# Redesigning an antibody against a YolD-like protein

The target is a YolD-like protein from Cytophagales, possibly a single domain of it, and the binder is an antibody Fv.

Target: MKTVEKIEKEQIKQLKFCRKEVLADKDARKKRDFDLMRAQALGNLLKNKVSITFETADEKVYQVQTTIWAVGSEFVCLKSDISIPINSIIEIE

Starting design: VH: EVQLQQSGAELVRPGALVKLSCKASGFTDTNYSIHWVKQRPEQGLEWIGWINAYEGIIIYDPRFRGKASITADTSSNTAYLQLSSLTSEDAAVYYCATDNSDSSTPLYYWGQGTTLTVSA VL: DIQMTQSPSSLFASLGGKVTITCKASQDVGKELAWFQHKPGKGPRLLIHYASRLAPGIPSRFSGSGSGRDYSFSISNLEPEDIATYYCLQSDAGITFGGGTKLEIK

This is the structural model for those sequences.
Amino acid sequence: MKTVEKIEKEQIKQLKFCRKEVLADKDARKKRDFDLMRAQALGNLLKNKVSITFETADEKVYQVQTTIWAVGSEFVCLKSDISIPINSIIEIE
Amino acid sequence: EVQLQQSGAELVRPGALVKLSCKASGFTDTNYSIHWVKQRPEQGLEWIGWINAYEGIIIYDPRFRGKASITADTSSNTAYLQLSSLTSEDAAVYYCATDNSDSSTPLYYWGQGTTLTVSA
Amino acid sequence: DIQMTQSPSSLFASLGGKVTITCKASQDVGKELAWFQHKPGKGPRLLIHYASRLAPGIPSRFSGSGSGRDYSFSISNLEPEDIATYYCLQSDAGITFGGGTKLEIK
Repeated sequence: MKTVEKIEKEQIKQLKFCRKEVLADKDARKKRDFDLMRAQALGNLLKNKVSITFETADEKVYQVQTTIWAVGSEFVCLKSDISIPINSIIEIE
Repeated sequence: EVQLQQSGAELVRPGALVKLSCKASGFTDTNYSIHWVKQRPEQGLEWIGWINAYEGIIIYDPRFRGKASITADTSSNTAYLQLSSLTSEDAAVYYCATDNSDSSTPLYYWGQGTTLTVSA
Repeated sequence: DIQMTQSPSSLFASLGGKVTITCKASQDVGKELAWFQHKPGKGPRLLIHYASRLAPGIPSRFSGSGSGRDYSFSISNLEPEDIATYYCLQSDAGITFGGGTKLEIK
């Protein structure tokens, strides 16, 4: 999947996610984890917006500009009722 | 259909600890989240924090770190707000609230509020 | 922290009249802005969300507008039941309420 569609955070609720890990490369997964930790430390405290690129169950790729409310063990929370599974995230900028 | 039932009024002494509860019913399911809000007549509404009961993720407003502790019991659909080292500044009405996910409306459902009085 | 500056802090208005309340955020909140009505003895009531969308069951005499950092809320055809304190709320990064506007009708 190479086309990236920009999406508003409210539209994410309508999307379906699968449980498959989208990054095959272990070094890419480590970079994603590091970027999430850094975004959490800067995003909520400094109110910085980040760009999150992610894949849905139908293999479409989306990008959202948003703050991050929290990073859990399996999910990234963008607001009180909107979350993205970590294993669906391709990149955080 | 969604209803939030809060625990009853509390009268406590300075320095004490209190635990307030908010029981939810009528949910269609999962990703249930509860906000806690403090209301003082002269200071208005203040957001305390939020818990995602399914993930156990908790966020506090910086003004309430060290004062408030938010927890939840997903088996009983109950969220809790614990307040420590109580002072007169903590005397307030405390609300729980949740979103209406079907219409994407934030803080749509509110509990009836719990009055906390702190007296020497 | 996002600061929400709500103006004015209080208003007096006449029945059938119109009032406008404003909120300014310290940063762009991307229309993640809501308006609440709060009456003594009751929980807050959501009126407007996403800057301009009416919540379910809210009459169209309530309206909201704005983007970026600057938001407005209006009530037209004021009724006695509109006596309340009104709050804006941002939900882009955490939750911050504005300081509130107490509306009295004479």

Every structure and binding verdict here comes from a model of the interface, not from an experiment. Numbering runs sequentially along each chain.

At the start, heavy-chain CDR-H2 lies across the target's strands, with W50 against target W69, C77 and S80. The light chain meets a charged patch, forming salt bridges from E32 to target K79, R53 to target E10, and D92 to target K9 and K49. This design is the first lead, and each new design is built on and compared with the current lead.

## Light-chain Y50A/G94A

What happens with alanine at both sites? Y50 rests on target E10, while G94 grazes target W69.

Result: Predicted affinity is about level, and the lead stays. A50 has no steady contact and A94 still only grazes, suggesting that the tyrosine contributes little.

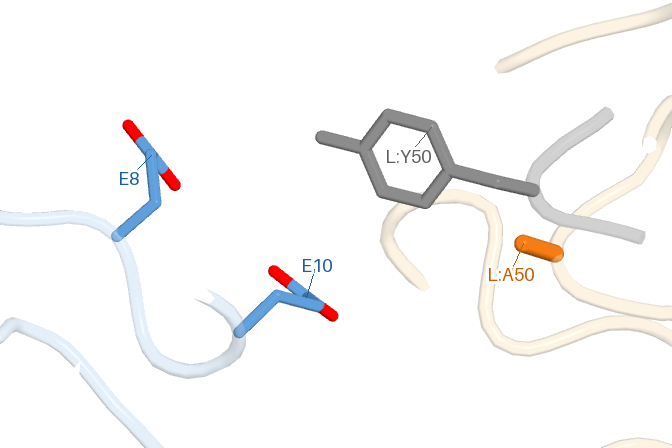
Light-chain Y50A near target E8 and E10, with the old side chain gray, the new one orange and target residues blue. Dashes in these pictures mark polar contacts in a single prediction; some don't hold up in repeat predictions, and the text doesn't count them.

## Heavy-chain S33K/S104Y and light-chain A93V

Is there room for larger side chains? S33 hydrogen-bonds to the backbone of target S80, S104 brushes target K13, and A93 skims target K47, T67 and W69.

Result: The design is far inferior by the score. The model cannot place it reliably, so no contacts explain why.

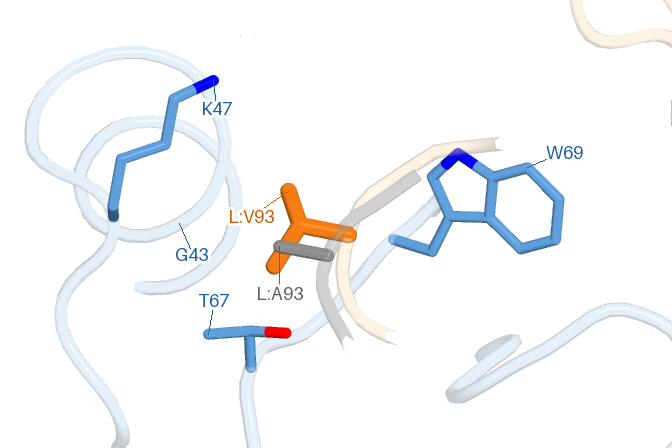
Light-chain A93V beside target G43, K47, T67 and W69.

## Heavy-chain D99K and light-chain Y50H/D92Y

Can both aspartates be replaced? D99 hydrogen-bonds to target S80, Y50 touches target E10, and D92 pairs with target K9 and K49.

Result: Binding is much less likely, by the model, and no dependable pose emerges. Losing the D92 salt bridges is one possible cause.

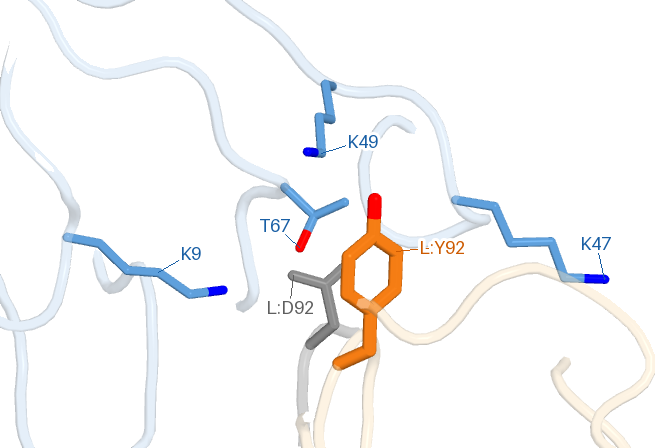
Light-chain D92Y among target K9, K47, K49 and T67.

## Heavy-chain S33V and light-chain I95M

Do valine and methionine suit these sites? S33 bonds to the target S80 backbone, and I95 sits against target W69.

Result: The prediction hardly moves, so neither is kept. V33 gives up the hydrogen bond, apparently at little cost, and M95 maintains the packing.

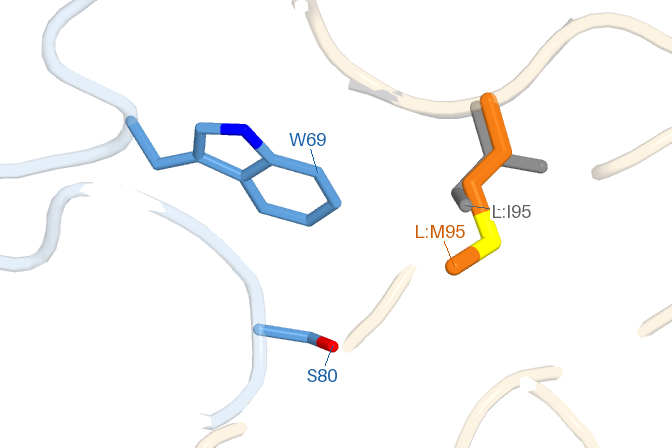
Light-chain I95M beside target W69 and S80.

## Heavy-chain I57L and light-chain I95M

What if that methionine comes with a leucine in CDR-H2? I57 touches target G72, and I95 touches target W69.

Result: This design comes out ahead in the prediction and becomes the current lead. L57 spreads across target A70, V71 and G72, while M95 stays on W69. Since I95M also appeared in a neutral design, leucine's wider coverage is the likelier cause.

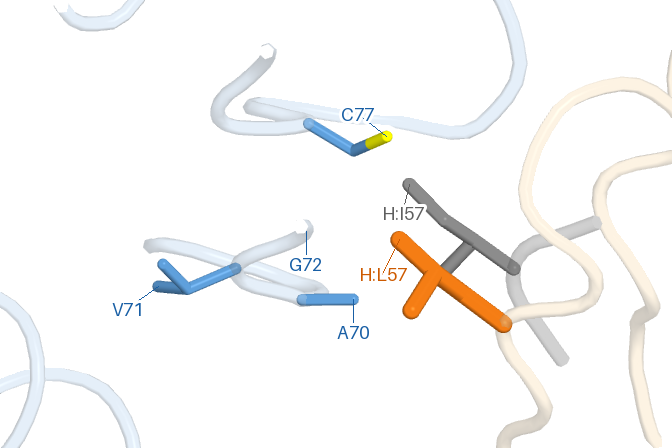
Heavy-chain I57L over target A70, V71, G72 and C77.

## Heavy-chain E55Y and light-chain D92R/A93G

How does the interface take this loss of negative charge? E55 hydrogen-bonds to the backbone of target S73, E74 and F75. D92 pairs with target K9 and K49, and A93 grazes target T67 and W69.

Result: Predicted affinity falls sharply. Y55 packs on target F75 and S83 without those hydrogen bonds. R92 keeps its backbone bonds but loses the salt bridges, and its positive charge probably clashes with the lysines.

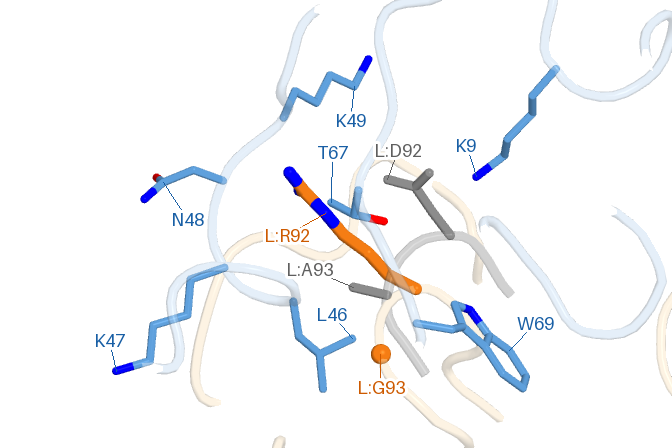
Light-chain D92R/A93G near target K9, K47, K49, T67 and W69.

## Heavy-chain W50N/E55L

Can CDR-H2 exchange its tryptophan and glutamate? W50 covers target W69, A70, C77 and S80, and E55 bonds to the target backbone from S73 to F75.

Result: A weaker binder is expected. N50 is too small to cover that surface, and L55 touches target F75 but has no polar group to bond with. Either loss could be responsible.

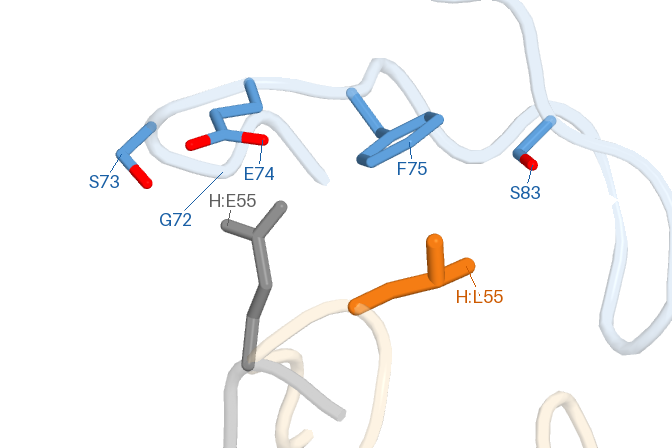
Heavy-chain E55L beside target G72, S73, E74, F75 and S83.

## Heavy-chain L57F and light-chain Q27N/A93H

What do added rings do? L57 lies on target A70, V71 and G72. Q27 only brushes target K47, as A93 does target T67 and W69.

Result: The design is superior by the score and takes the lead. F57 extends to target F75, V76 and C77, and N27 settles against target K47. H93 hydrogen-bonds to target N44 and the I68 backbone. The rings plausibly fill unused space, though the credit cannot be divided.

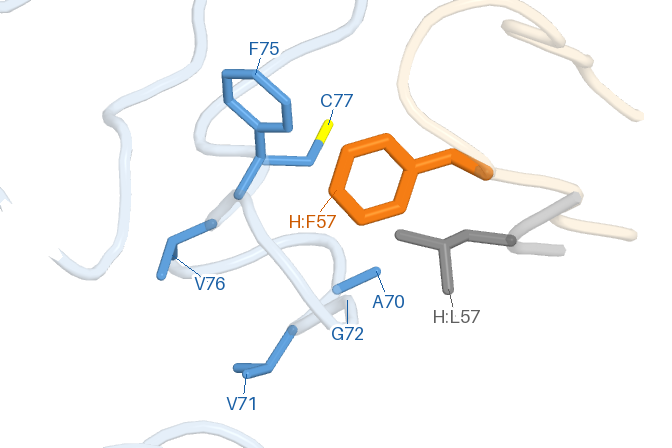
Heavy-chain L57F over target A70, G72, F75, V76 and C77.

## Light-chain G30F/Y50R

Do phenylalanine and arginine fit the charged patch? G30 skims target K49, and Y50 now barely reaches target E8 and E10.

Result: Predicted affinity rises, and both substitutions carry forward. F30 packs on target K49 and T67, and R50 forms a salt bridge with target E10. These seem to outweigh the lost bridge between light-chain D92 and target K49.

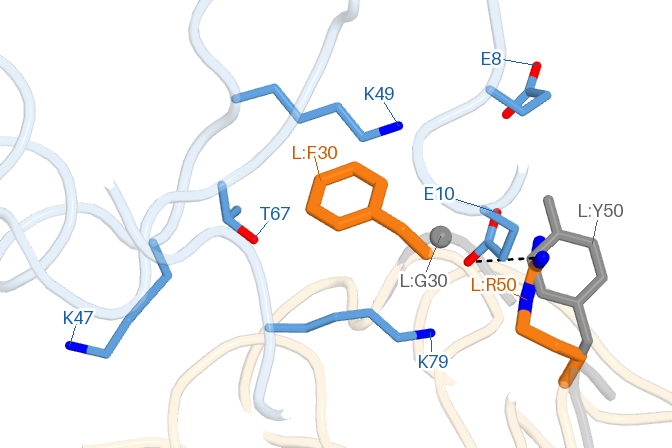
Light-chain G30F/Y50R near target E10, K49 and T67.

## Light-chain E32Q/S91D

What if a negative charge changes position? E32 pairs with target K9 and K79 but sits close to the like-charged target E10. S91 bonds through its backbone to target W69.

Result: This design is more likely to bind, by the model, and becomes the current lead. Q32 hydrogen-bonds to target E10 and K79, while D91 takes over the K79 salt bridge. Together they probably relieve repulsion while still satisfying that lysine.

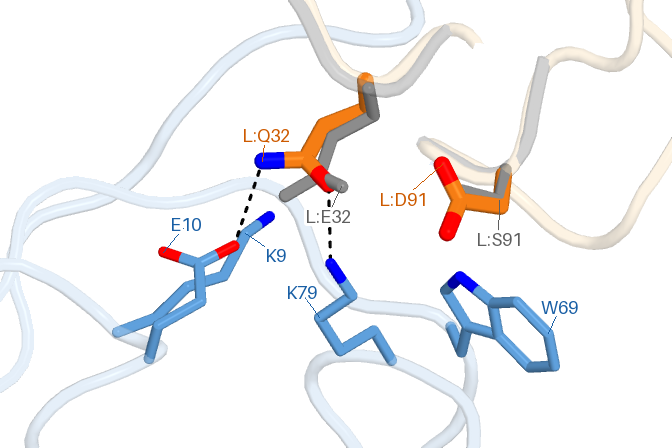
Light-chain E32Q/S91D among target K9, E10, W69 and K79.

## Heavy-chain F57Y and light-chain N27I

How does a hydroxyl on the ring fare alongside an isoleucine? F57 covers target A70, G72 and F75 through C77, and N27 touches target K47.

Result: The design lands far behind in the prediction. Y57 gains a hydrogen bond to the target F75 backbone, and I27 still touches K47. Light-chain F30, D91 and D92 lose contacts around target T67 and W69, hinting at a shifted fit, but the size of the drop is unexplained.

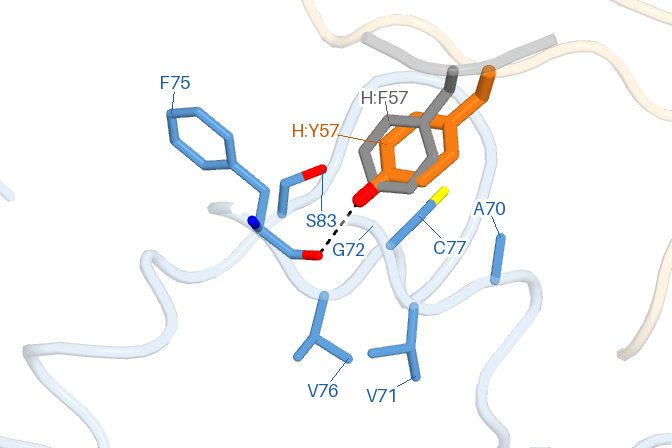
Heavy-chain F57Y beside target A70, G72, F75 and C77.

## Light-chain R50G/D92Q

What happens without these two charges? R50 pairs with target E10, and D92 with target K9.

Result: Predicted affinity falls. G50 makes no lasting contact, while Q92 retains hydrogen bonds to target T67 and W69. The missing salt bridges are the likely cost.

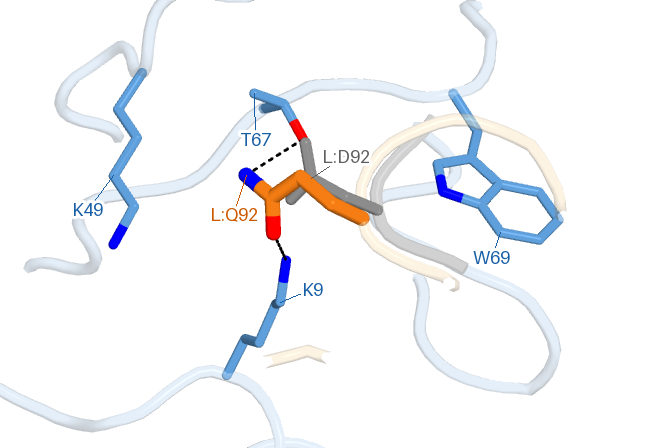
Light-chain D92Q near target K9, K49, T67 and W69.

## Heavy-chain E55Y and light-chain Q32D

How do tyrosine and aspartate compare here? E55 now packs on target F75 and hydrogen-bonds to target S83. Q32 bonds to target E10 and K79.

Result: The design is inferior by the score. Y55 loses the S83 bond. D32 pairs with target K9 and K79 but puts an acid beside E10 again, which may offset those bridges.

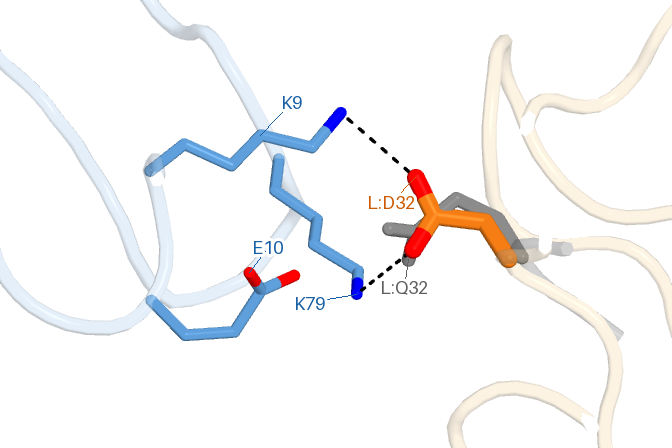
Light-chain Q32D among target K9, E10 and K79.

## Heavy-chain F57I and light-chain N27Q/M95I

What if three starting residues return? F57 covers the target from A70 to C77, N27 touches target K47, and M95 touches target W69.

Result: A much weaker binder is expected. Q27 and I95 keep their partners, but I57 only skims the surface, which points to the missing ring.

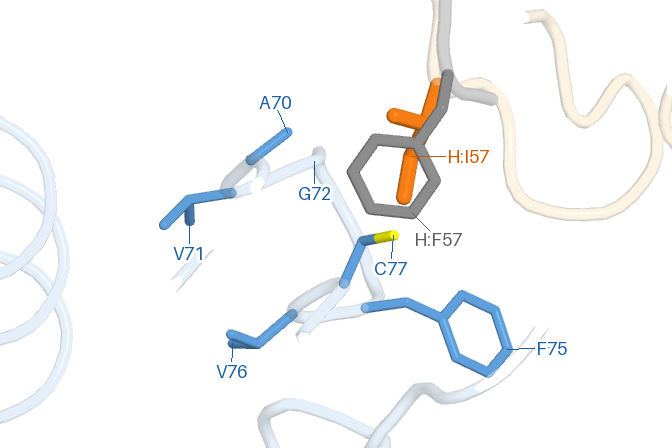
Heavy-chain F57I over target A70, G72, F75 and C77.

## Heavy-chain F57M and light-chain F30D/D91S

Can methionine, aspartate and serine stand in? F57 reaches target F75 and V76, F30 lies on target K49 and T67, and D91 pairs with target K79.

Result: The design comes out behind in the prediction. M57 misses F75 and V76, D30 leaves T67, and S91 forfeits the salt bridge. Each may contribute.

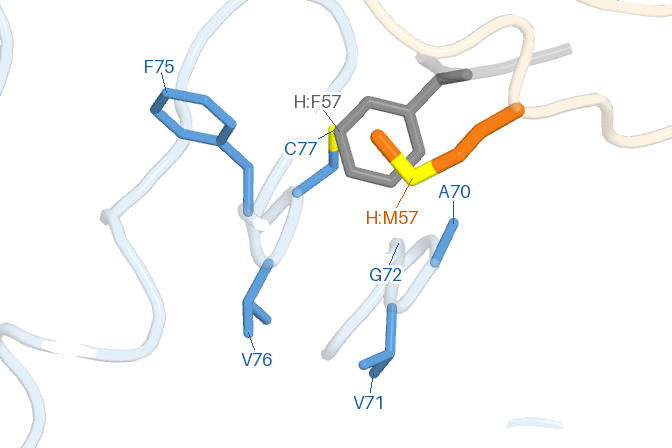
Heavy-chain F57M over target A70, V71, G72 and C77.

## Heavy-chain E55R and light-chain N27Q

What does a charge reversal in CDR-H2 do? E55 contacts target F75 and S83, and N27 contacts target K47.

Result: Binding is less likely, by the model. Both new residues keep those contacts, so the cause is unclear, although light-chain I2 and H93 lose their packing on target K47.

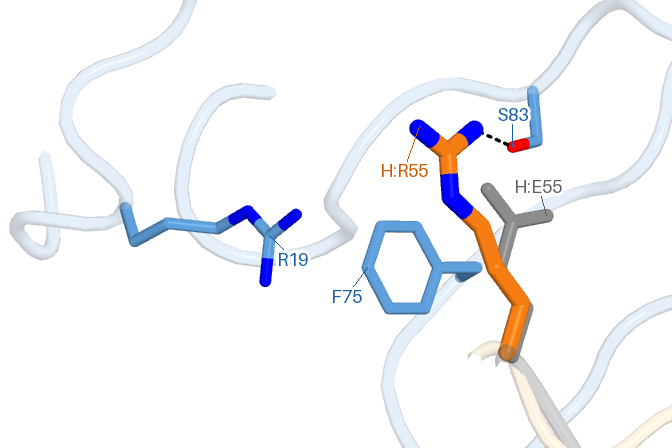
Heavy-chain E55R near target R19, F75 and S83.

## Heavy-chain S104P and light-chain D92S

Will the CDR3 loops accept proline and serine? S104 grazes target E10 and D81. D92 pairs with target K9 and bonds to target T67 and W69.

Result: Predicted affinity falls steeply. The antibody adopts a different pose, with P104 out of steady contact and S92 brushing target K30, K31 and F34. D92 may have been an anchor, though proline could also reshape CDR-H3.

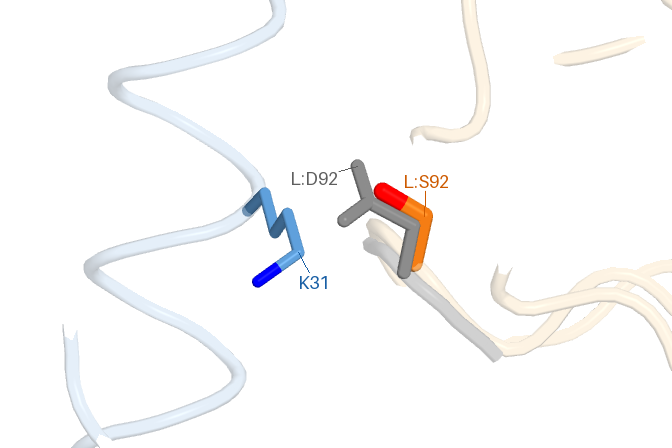
Light-chain D92S near target K31, with the old binder laid onto the new pose.

## Heavy-chain D99T and light-chain F30L

Do threonine and leucine suit these positions? D99 hydrogen-bonds to target S80 beside the like-charged target D81, and F30 lies on target K49 and T67.

Result: The design is inferior by the score. T99 bonds to D81 instead of S80. Both L30 and light-chain D92 lose packing on T67, which may outweigh any relief from repulsion.

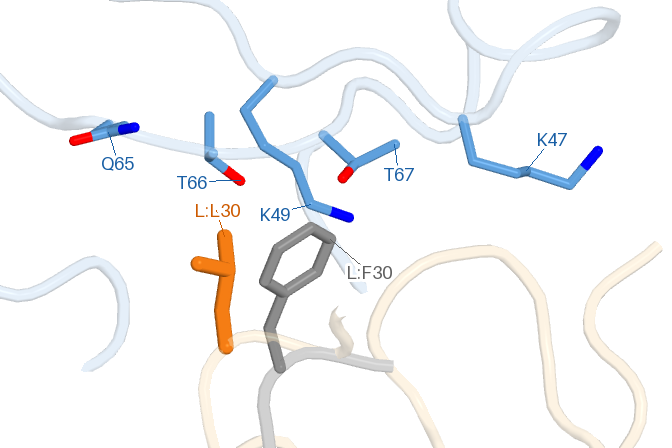
Light-chain F30L near target K47, K49 and T67.

## The final design

The best design is the lead reached with light-chain E32Q/S91D. It carries heavy-chain I57F and light-chain Q27N/G30F/E32Q/Y50R/S91D/A93H/I95M, and is expected to be a much stronger binder than the start, with a confidently modelled interface.

Final design: VH: EVQLQQSGAELVRPGALVKLSCKASGFTDTNYSIHWVKQRPEQGLEWIGWINAYEGFIIYDPRFRGKASITADTSSNTAYLQLSSLTSEDAAVYYCATDNSDSSTPLYYWGQGTTLTVSA VL: DIQMTQSPSSLFASLGGKVTITCKASNDVFKQLAWFQHKPGKGPRLLIHRASRLAPGIPSRFSGSGSGRDYSFSISNLEPEDIATYYCLQDDHGMTFGGGTKLEIK

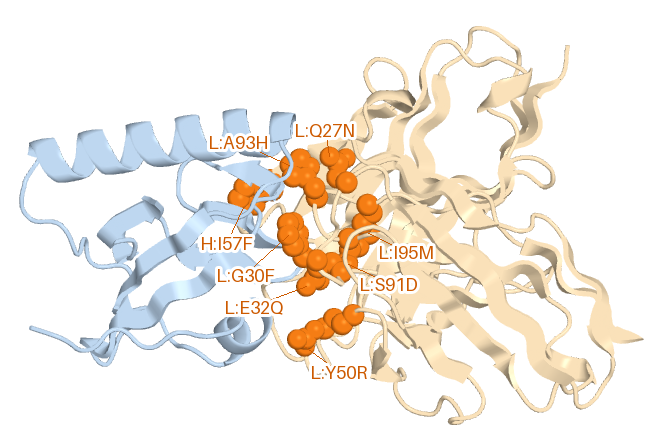
The final complex, with the target pale blue, the binder pale orange and side chains that differ from the start as orange spheres.

## What this target wants

Substitutions were always made in groups, so advice on any one position is an inference.

On the target's strands, the predictions favor broad nonpolar coverage: heavy-chain W50 and light-chain M95 against target W69, and heavy-chain F57 over target A70, G72 and F75 through C77. At the edges, they favor heavy-chain E55 and D99 bonding to target S83 and S80, light-chain F30 on target K49 and T67, and light-chain H93 reaching target N44.

In the charged patch, they favor light-chain D92 for target K9, D91 for target K79 and R50 for target E10, with a neutral, polar Q32 among them.

They disfavor an acid at light-chain 32, a smaller residue or tyrosine at heavy-chain 57, and replacing heavy-chain E55 or light-chain D92. Every design lacking either of those last two acids fell behind in the prediction.